# Side-chain changes in a minibinder against a bacterial BolA protein

The target, a bacterial BolA family protein (stress-induced morphogen): MFEAAEIKRLIEQGMACEFVAIEGDDGVHFTGIVVSAEFEGKPKVRQHQAVYATLGKLMGNEIHALQLQTYTPGKWAEVRTDLGF

The starting 70-residue minibinder: DESLREFFREFRRKMKELRPQFKAQLQAVLAAGNSPAATAAVYAKLTPDERDLFEVYALIYELTGRYPED

Folding the sequences together gives this model.
């Protein structure tokens, strides 16, 4: 079993992030949002690779599934406006 | 925050609907040796948003040795 808060902390330690939210009700399947200016100009798969790199060997060992949505700060601001938060 | 929880819930629901399709599609690409033709055939059936999701699905498989589930 692994903790969403620990995933968040590791991501924030390994890369510059404007926002990270991780959720995992069952302690083995996680979903998250990562917002970083470092994603600018990168395809989605490269954005995900950068985040997974912060977790290293945990991917495939302690973390069985981590589904992410990645955004630049500008795109995240648009999503927040559309969703009302 | 409730809006953020709903955002996560909808994403999980969408992926639950797509995962069986993505698994079959990735298995077909792997069986064809990752040929460009097999990959192109999969992408032809996907919207741009679904293509992004499929690429991430395949990346998770590459990193973990597991097909993403539920």
């Amino acid at each position: 079993m692994f903790e969403a808060a620990e995933i968040k902390r590791l991501i924030e330690q390994g890369m510059a992030c404007e926002f990270v939210a991780i959720e995992g009700d069952d302690g083995v399947h996680f979903t998250g949002i990562v917002v970083s200016a470092e994603f600018e100009g990168k395809p989605k798969v490269r954005q995900h690779q950068a985040v997974y790199a912060t977790l290293g060997k945990l991917m495939g060992n302690e973390i069985h599934a981590l589904q992410l949505q990645t955004y630049t700060p500008g795109k995240w601001a648009e999503v927040r406006t559309d969703l009302g938060f | 925050d409730e809006s953020l929880r709903e955002f996560f819930r909808e994403f999980r629901r969408k992926m639950k609907e797509l995962r069986p399709q993505f698994k079959a599609q990735l298995q077909a690409v792997l069986a064809a040796g990752n040929s460009p033709a097999a990959t192109a055939a999969v992408y032809a059936k996907l919207t741009p948003d679904e293509r992004d999701l499929f690429e991430v699905y395949a990346l998770i498989y590459e990193l973990t040795g597991r097909y993403p589930e539920d």

The binder's helix 1 lay across the target's strands, from Glu23, Thr31 and Ile33 to Gln67 and Gln69, and reached Leu83 and Phe85 in the target's tail. Helix 3 met the target helix running from Lys44 to Tyr52, and the loop at Met59 and Gly60. All structures and binding effects here came from computation, not measurement.

## The two binding helices

M15Y replaced a helix 1 methionine that only grazed target Gln67. The change sent predicted binding far below that of the running best, the starting design. The mutant could not be placed reliably on the target, so no contacts explained the loss.

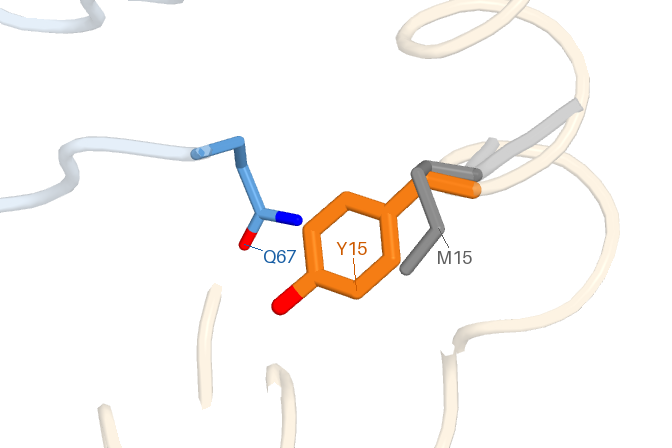
M15Y laid onto the earlier pose near target Gln67, with the old side chain gray, the new one orange and target residues blue. Dashes in these pictures mark polar contacts in a single prediction; a bond that most other predictions lack is treated as absent in the text.

L59F changed a helix 3 leucine that rested on target Val45, His48, Gln49 and Tyr52. The complex was predicted to hold about as tightly as the running best, and leucine stayed. The ring kept all those partners except His48, while binder Leu63 gained target Met59, perhaps an even trade.

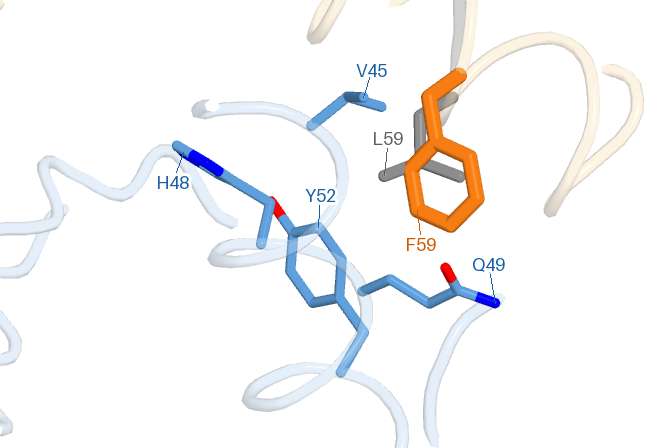
L59F among target Val45, His48, Gln49 and Tyr52.

L4F enlarged a helix 1 residue lying against target Phe85. This mutant was predicted to bind far more loosely. Its position on the target was uncertain, so crowding by the rigid ring was only a possible cause.

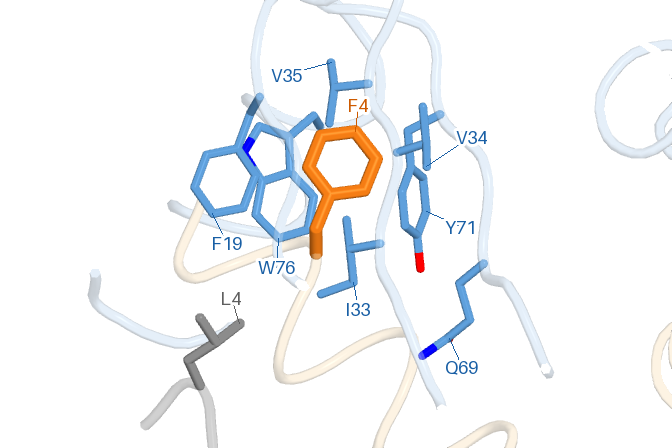
L4F laid onto the earlier pose, near target Phe19, Ile33, Tyr71 and Trp76.

F11Q replaced a helix 1 ring that pressed on target Gln67 and Gln69. Predicted binding rose sharply, and the mutant became the running best, carrying Gln11 forward. Gln11 still touched Gln69, its backbone hydrogen-bonded to Gln67, and binder Arg66 settled against target Gly60. An amide probably suited these polar glutamines better than a ring that screened them from water.

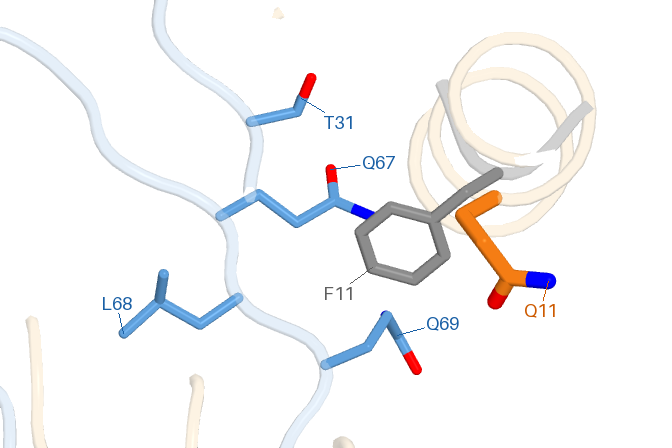
F11Q beside target Thr31, Gln67, Leu68 and Gln69.

## Around the target's His48 and Glu23

V56S altered a helix 3 valine that leaned on target His48. The modelled complex was far weaker than the running best. Serine hydrogen-bonded to target His48 and the Leu68 backbone, and binder Asp52 gained a salt bridge to target Lys44, but binder Gln11 lost its bond to target Gln67. The new polar bonds may not have repaid the cost of shedding water.

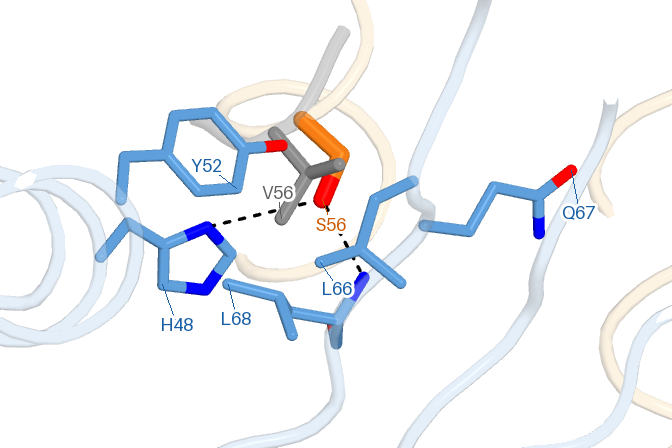
V56S, with the old binder laid onto the new pose, near target His48, Gln67 and Leu68.

E55T shortened a helix 3 glutamate that touched target Val45. The mutant was predicted to bind more loosely. Threonine still reached Val45, but among other shifts binder Ile60 lost target Tyr52, and binder Arg66 no longer lay against target Gly60. Glutamate's length or charge may have helped to seat the helix.

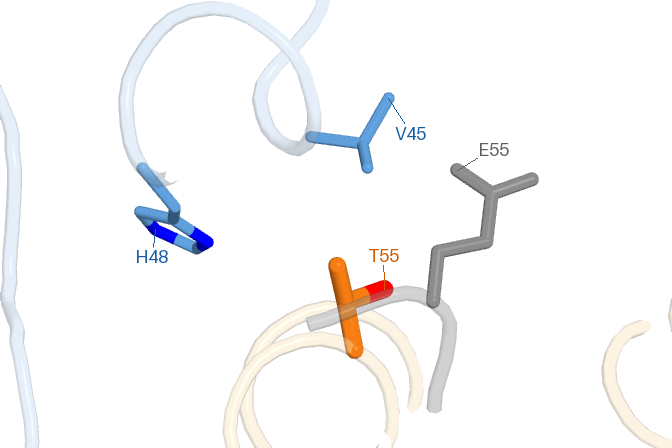
E55T beside target Val45 and His48.

R5H swapped a helix 1 arginine that only brushed target Glu23. Predicted binding was about flat, and arginine stayed. Histidine formed a hydrogen bond to Glu23, which probably added little at the rim, where water competes for such bonds.

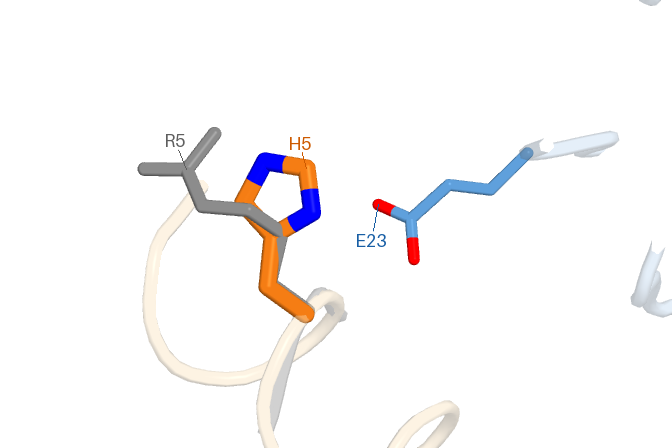
R5H beside target Glu23.

V56Q put a long amide in place of the valine on target His48. The complex was predicted to hold far less tightly than the running best. Glutamine hydrogen-bonded to target His48 and the Leu68 backbone, but binder Glu55 and Leu59 both lost target Val45. As with serine, a polar group here seemed to disturb the neighbouring packing.

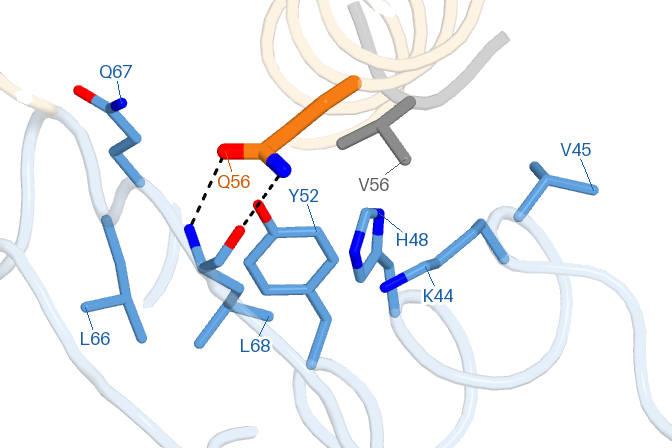
V56Q among target Val45, His48, Gln67 and Leu68.

F8M replaced a helix 1 ring spanning target Ala21, Glu23, Thr31, Gly32 and Ile33. The mutant was predicted to bind much like the running best and was not kept. Methionine covered the same residues, suggesting that nonpolar bulk mattered more than aromaticity.

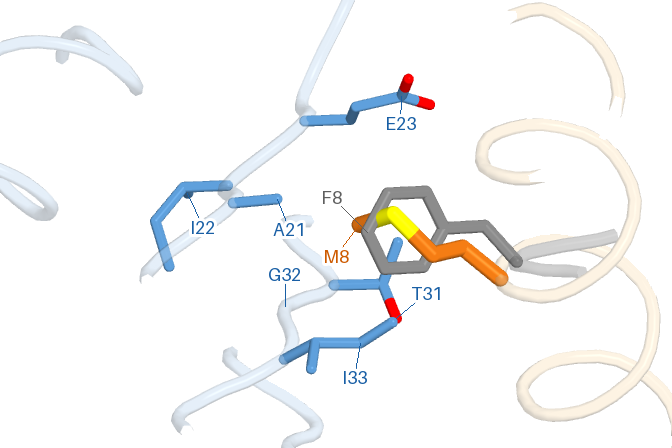
F8M over target Ala21, Glu23, Thr31, Gly32 and Ile33.

V56N exchanged the valine against target His48 for a shorter amide. Computed binding went down. Asparagine hydrogen-bonded to target His48, Tyr52 and the Leu68 backbone, while binder Phe7 lost target Gln69 and Tyr71, and binder Glu55 lost target Val45. Hydrogen bonds again appeared to be a poor substitute for valine's nonpolar fit.

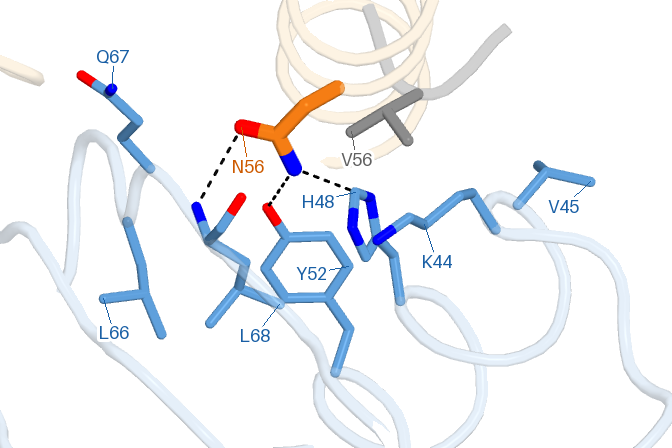
V56N among target Val45, His48, Tyr52 and Leu68.

## The target's Gly60 loop and strand face

R66K changed a binder loop arginine that lay against target Gly60 and hydrogen-bonded to its backbone. The modelled complex was about as tight as the running best, and arginine stayed. Lysine lost the packing but kept the bond, so either long, positively charged donor seemed adequate.

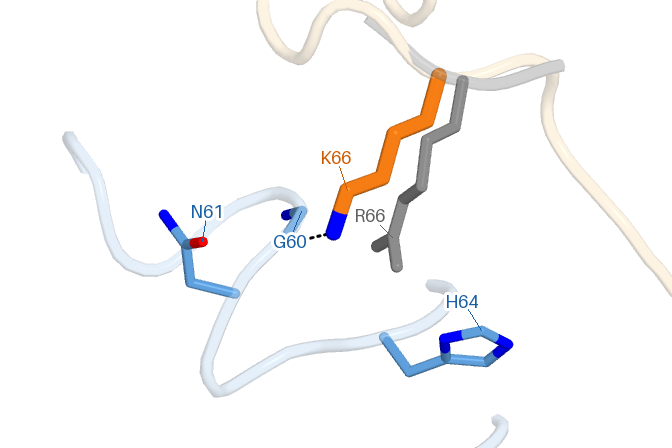
R66K beside target Gly60, Asn61 and His64.

F8S put serine in place of the ring covering target Ala21, Glu23 and Thr31 through Ile33. This mutant was predicted to bind far more loosely. Serine hydrogen-bonded to Glu23 and Thr31 but missed the rest of the patch, and helix 3 lost contacts with target Tyr52 and Met59. Alongside the tolerated methionine, this pointed to a need for broad nonpolar cover.

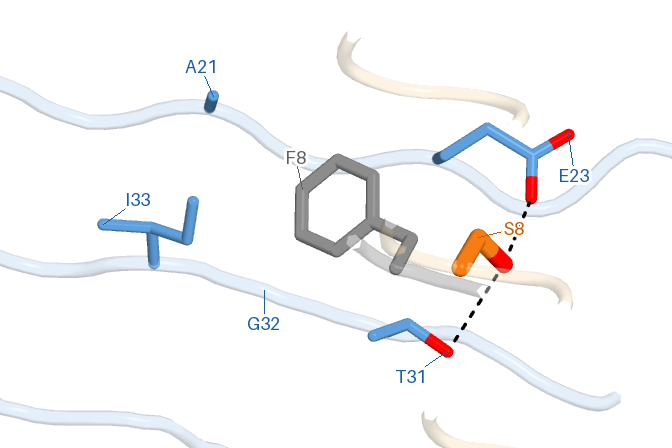
F8S over target Ala21, Glu23, Thr31, Gly32 and Ile33.

M15Y recurred, now with Gln11 in the binder and the methionine resting on target Gln67. Predicted binding fell below the running best. Tyrosine also touched Gln67, so the contacts offered no explanation, but it had fared worse than methionine in both backgrounds.

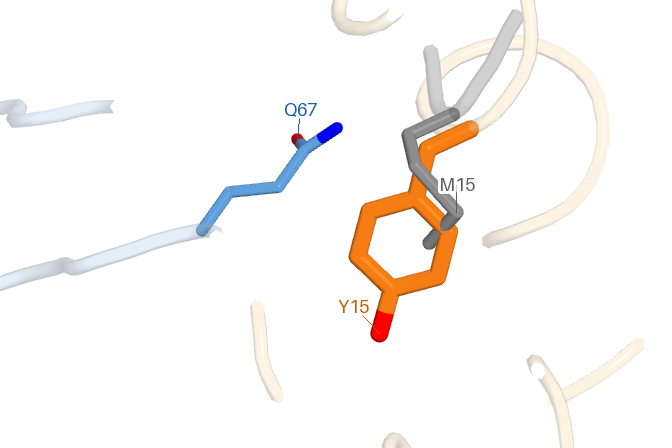
M15Y beside target Gln67.

## The target's tail and the centre of the site

S3K lengthened a serine at the start of helix 1 that touched target Phe85. The complex was predicted to hold about as tightly as the running best, and serine stayed. Lysine kept Phe85 and hydrogen-bonded to the backbone of target Gly84, while binder Phe7 lost target Tyr71. The gain and loss may have cancelled.

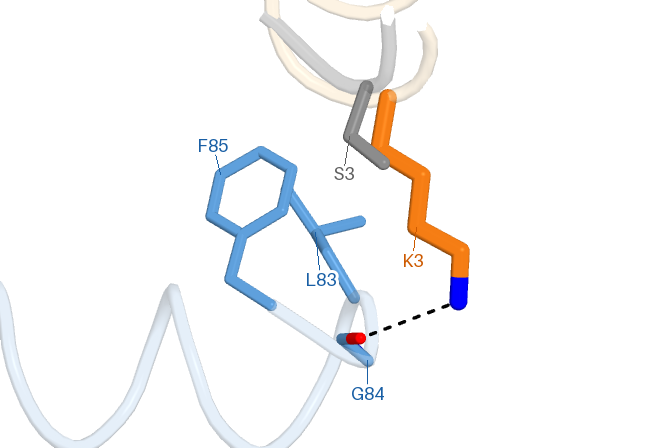
S3K beside target Leu83, Gly84 and Phe85.

Q11L replaced the glutamine that touched target Gln69 and bonded through its backbone to target Gln67. The mutant was predicted to bind far more loosely. No dependable placement emerged, but leucine and phenylalanine both trailing glutamine suggested that this spot favored a polar side chain.

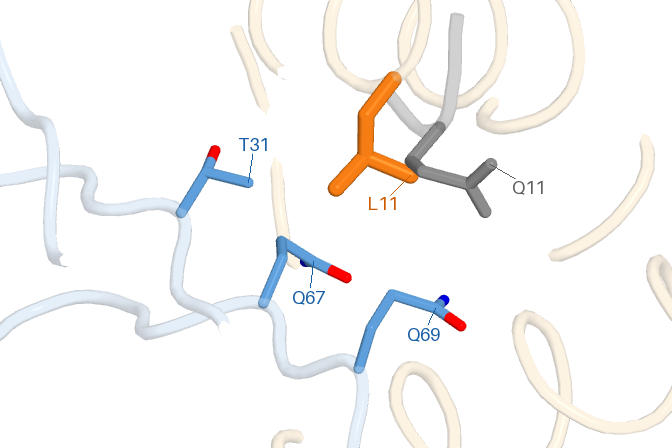
Q11L near target Thr31, Gln67 and Gln69.

E55A trimmed the glutamate on target Val45 to a methyl group. Predicted binding dropped steeply, and the complex was too uncertain for its contacts to be read. Alanine forms helices readily, so the losses with both alanine and threonine more likely reflected missing reach or charge than helix stability alone.

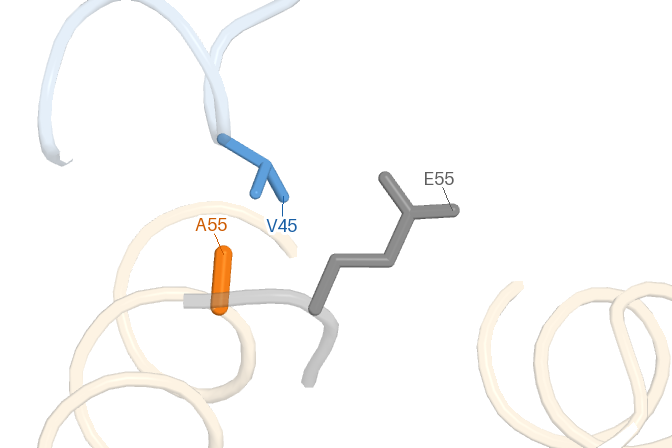
E55A near target Val45.

D1S changed the binder's first residue, which had no lasting contact with the target. The complex was predicted to hold more tightly than the running best, and the change was kept. Serine hydrogen-bonded to the backbone of target Leu83, and binder Ser3 moved from target Phe85 to Leu83, although binder Phe7 lost target Ile33 and Tyr71. Removing a negative charge may have eased the approach to a tail that carried target Asp82.

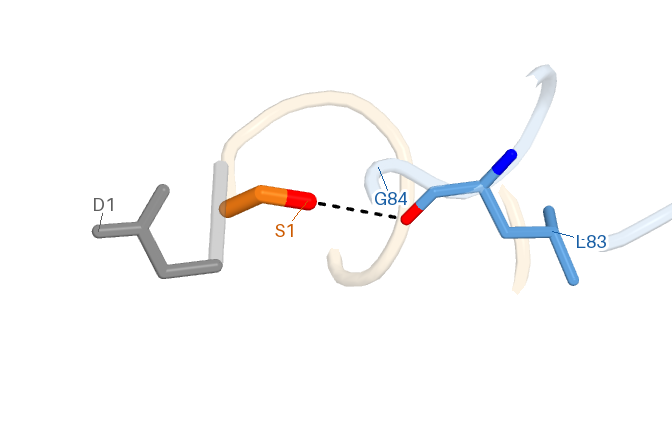
D1S beside target Leu83 and Gly84.

## The whole interface

The best design overall combined F11Q and D1S: SESLREFFREQRRKMKELRPQFKAQLQAVLAAGNSPAATAAVYAKLTPDERDLFEVYALIYELTGRYPED

It was predicted to bind far better than the start, with a confidently modelled interface.

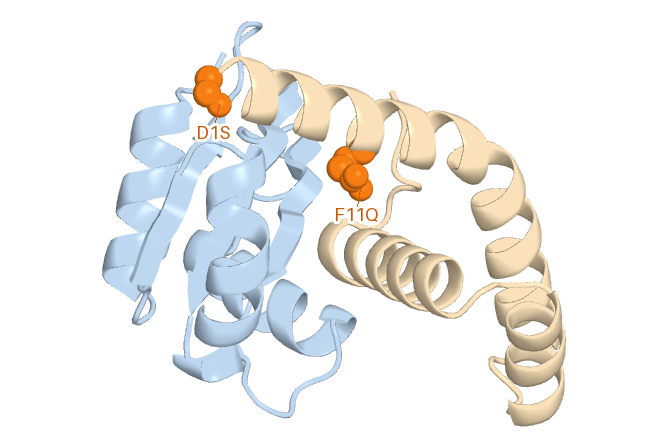
The final complex, with the target pale blue, the binder pale orange and the side chains from D1S and F11Q as orange spheres.

On the binder's helix 1, the predictions favored glutamine at position 11 facing target Gln67 and Gln69, a large nonpolar side chain at 8 over the strands, and leucine at 4 against target Phe85. Just ahead of that helix, they preferred serine to aspartate at position 1.

On helix 3, they favored valine at 56 against target His48, glutamate at 55 beside target Val45, and leucine or phenylalanine at 59. In the following loop, arginine or lysine at 66 served the backbone of target Gly60. Binder Phe7, Arg12, Asp52, Ile60, Leu63, Thr64 and Asp70 also made contacts but were never varied.

The predictions argued against polar residues at 56, even when they added hydrogen bonds, against hydrophobic residues at 11, against short side chains at 8 or 55, and against aromatic rings at 4 or 15.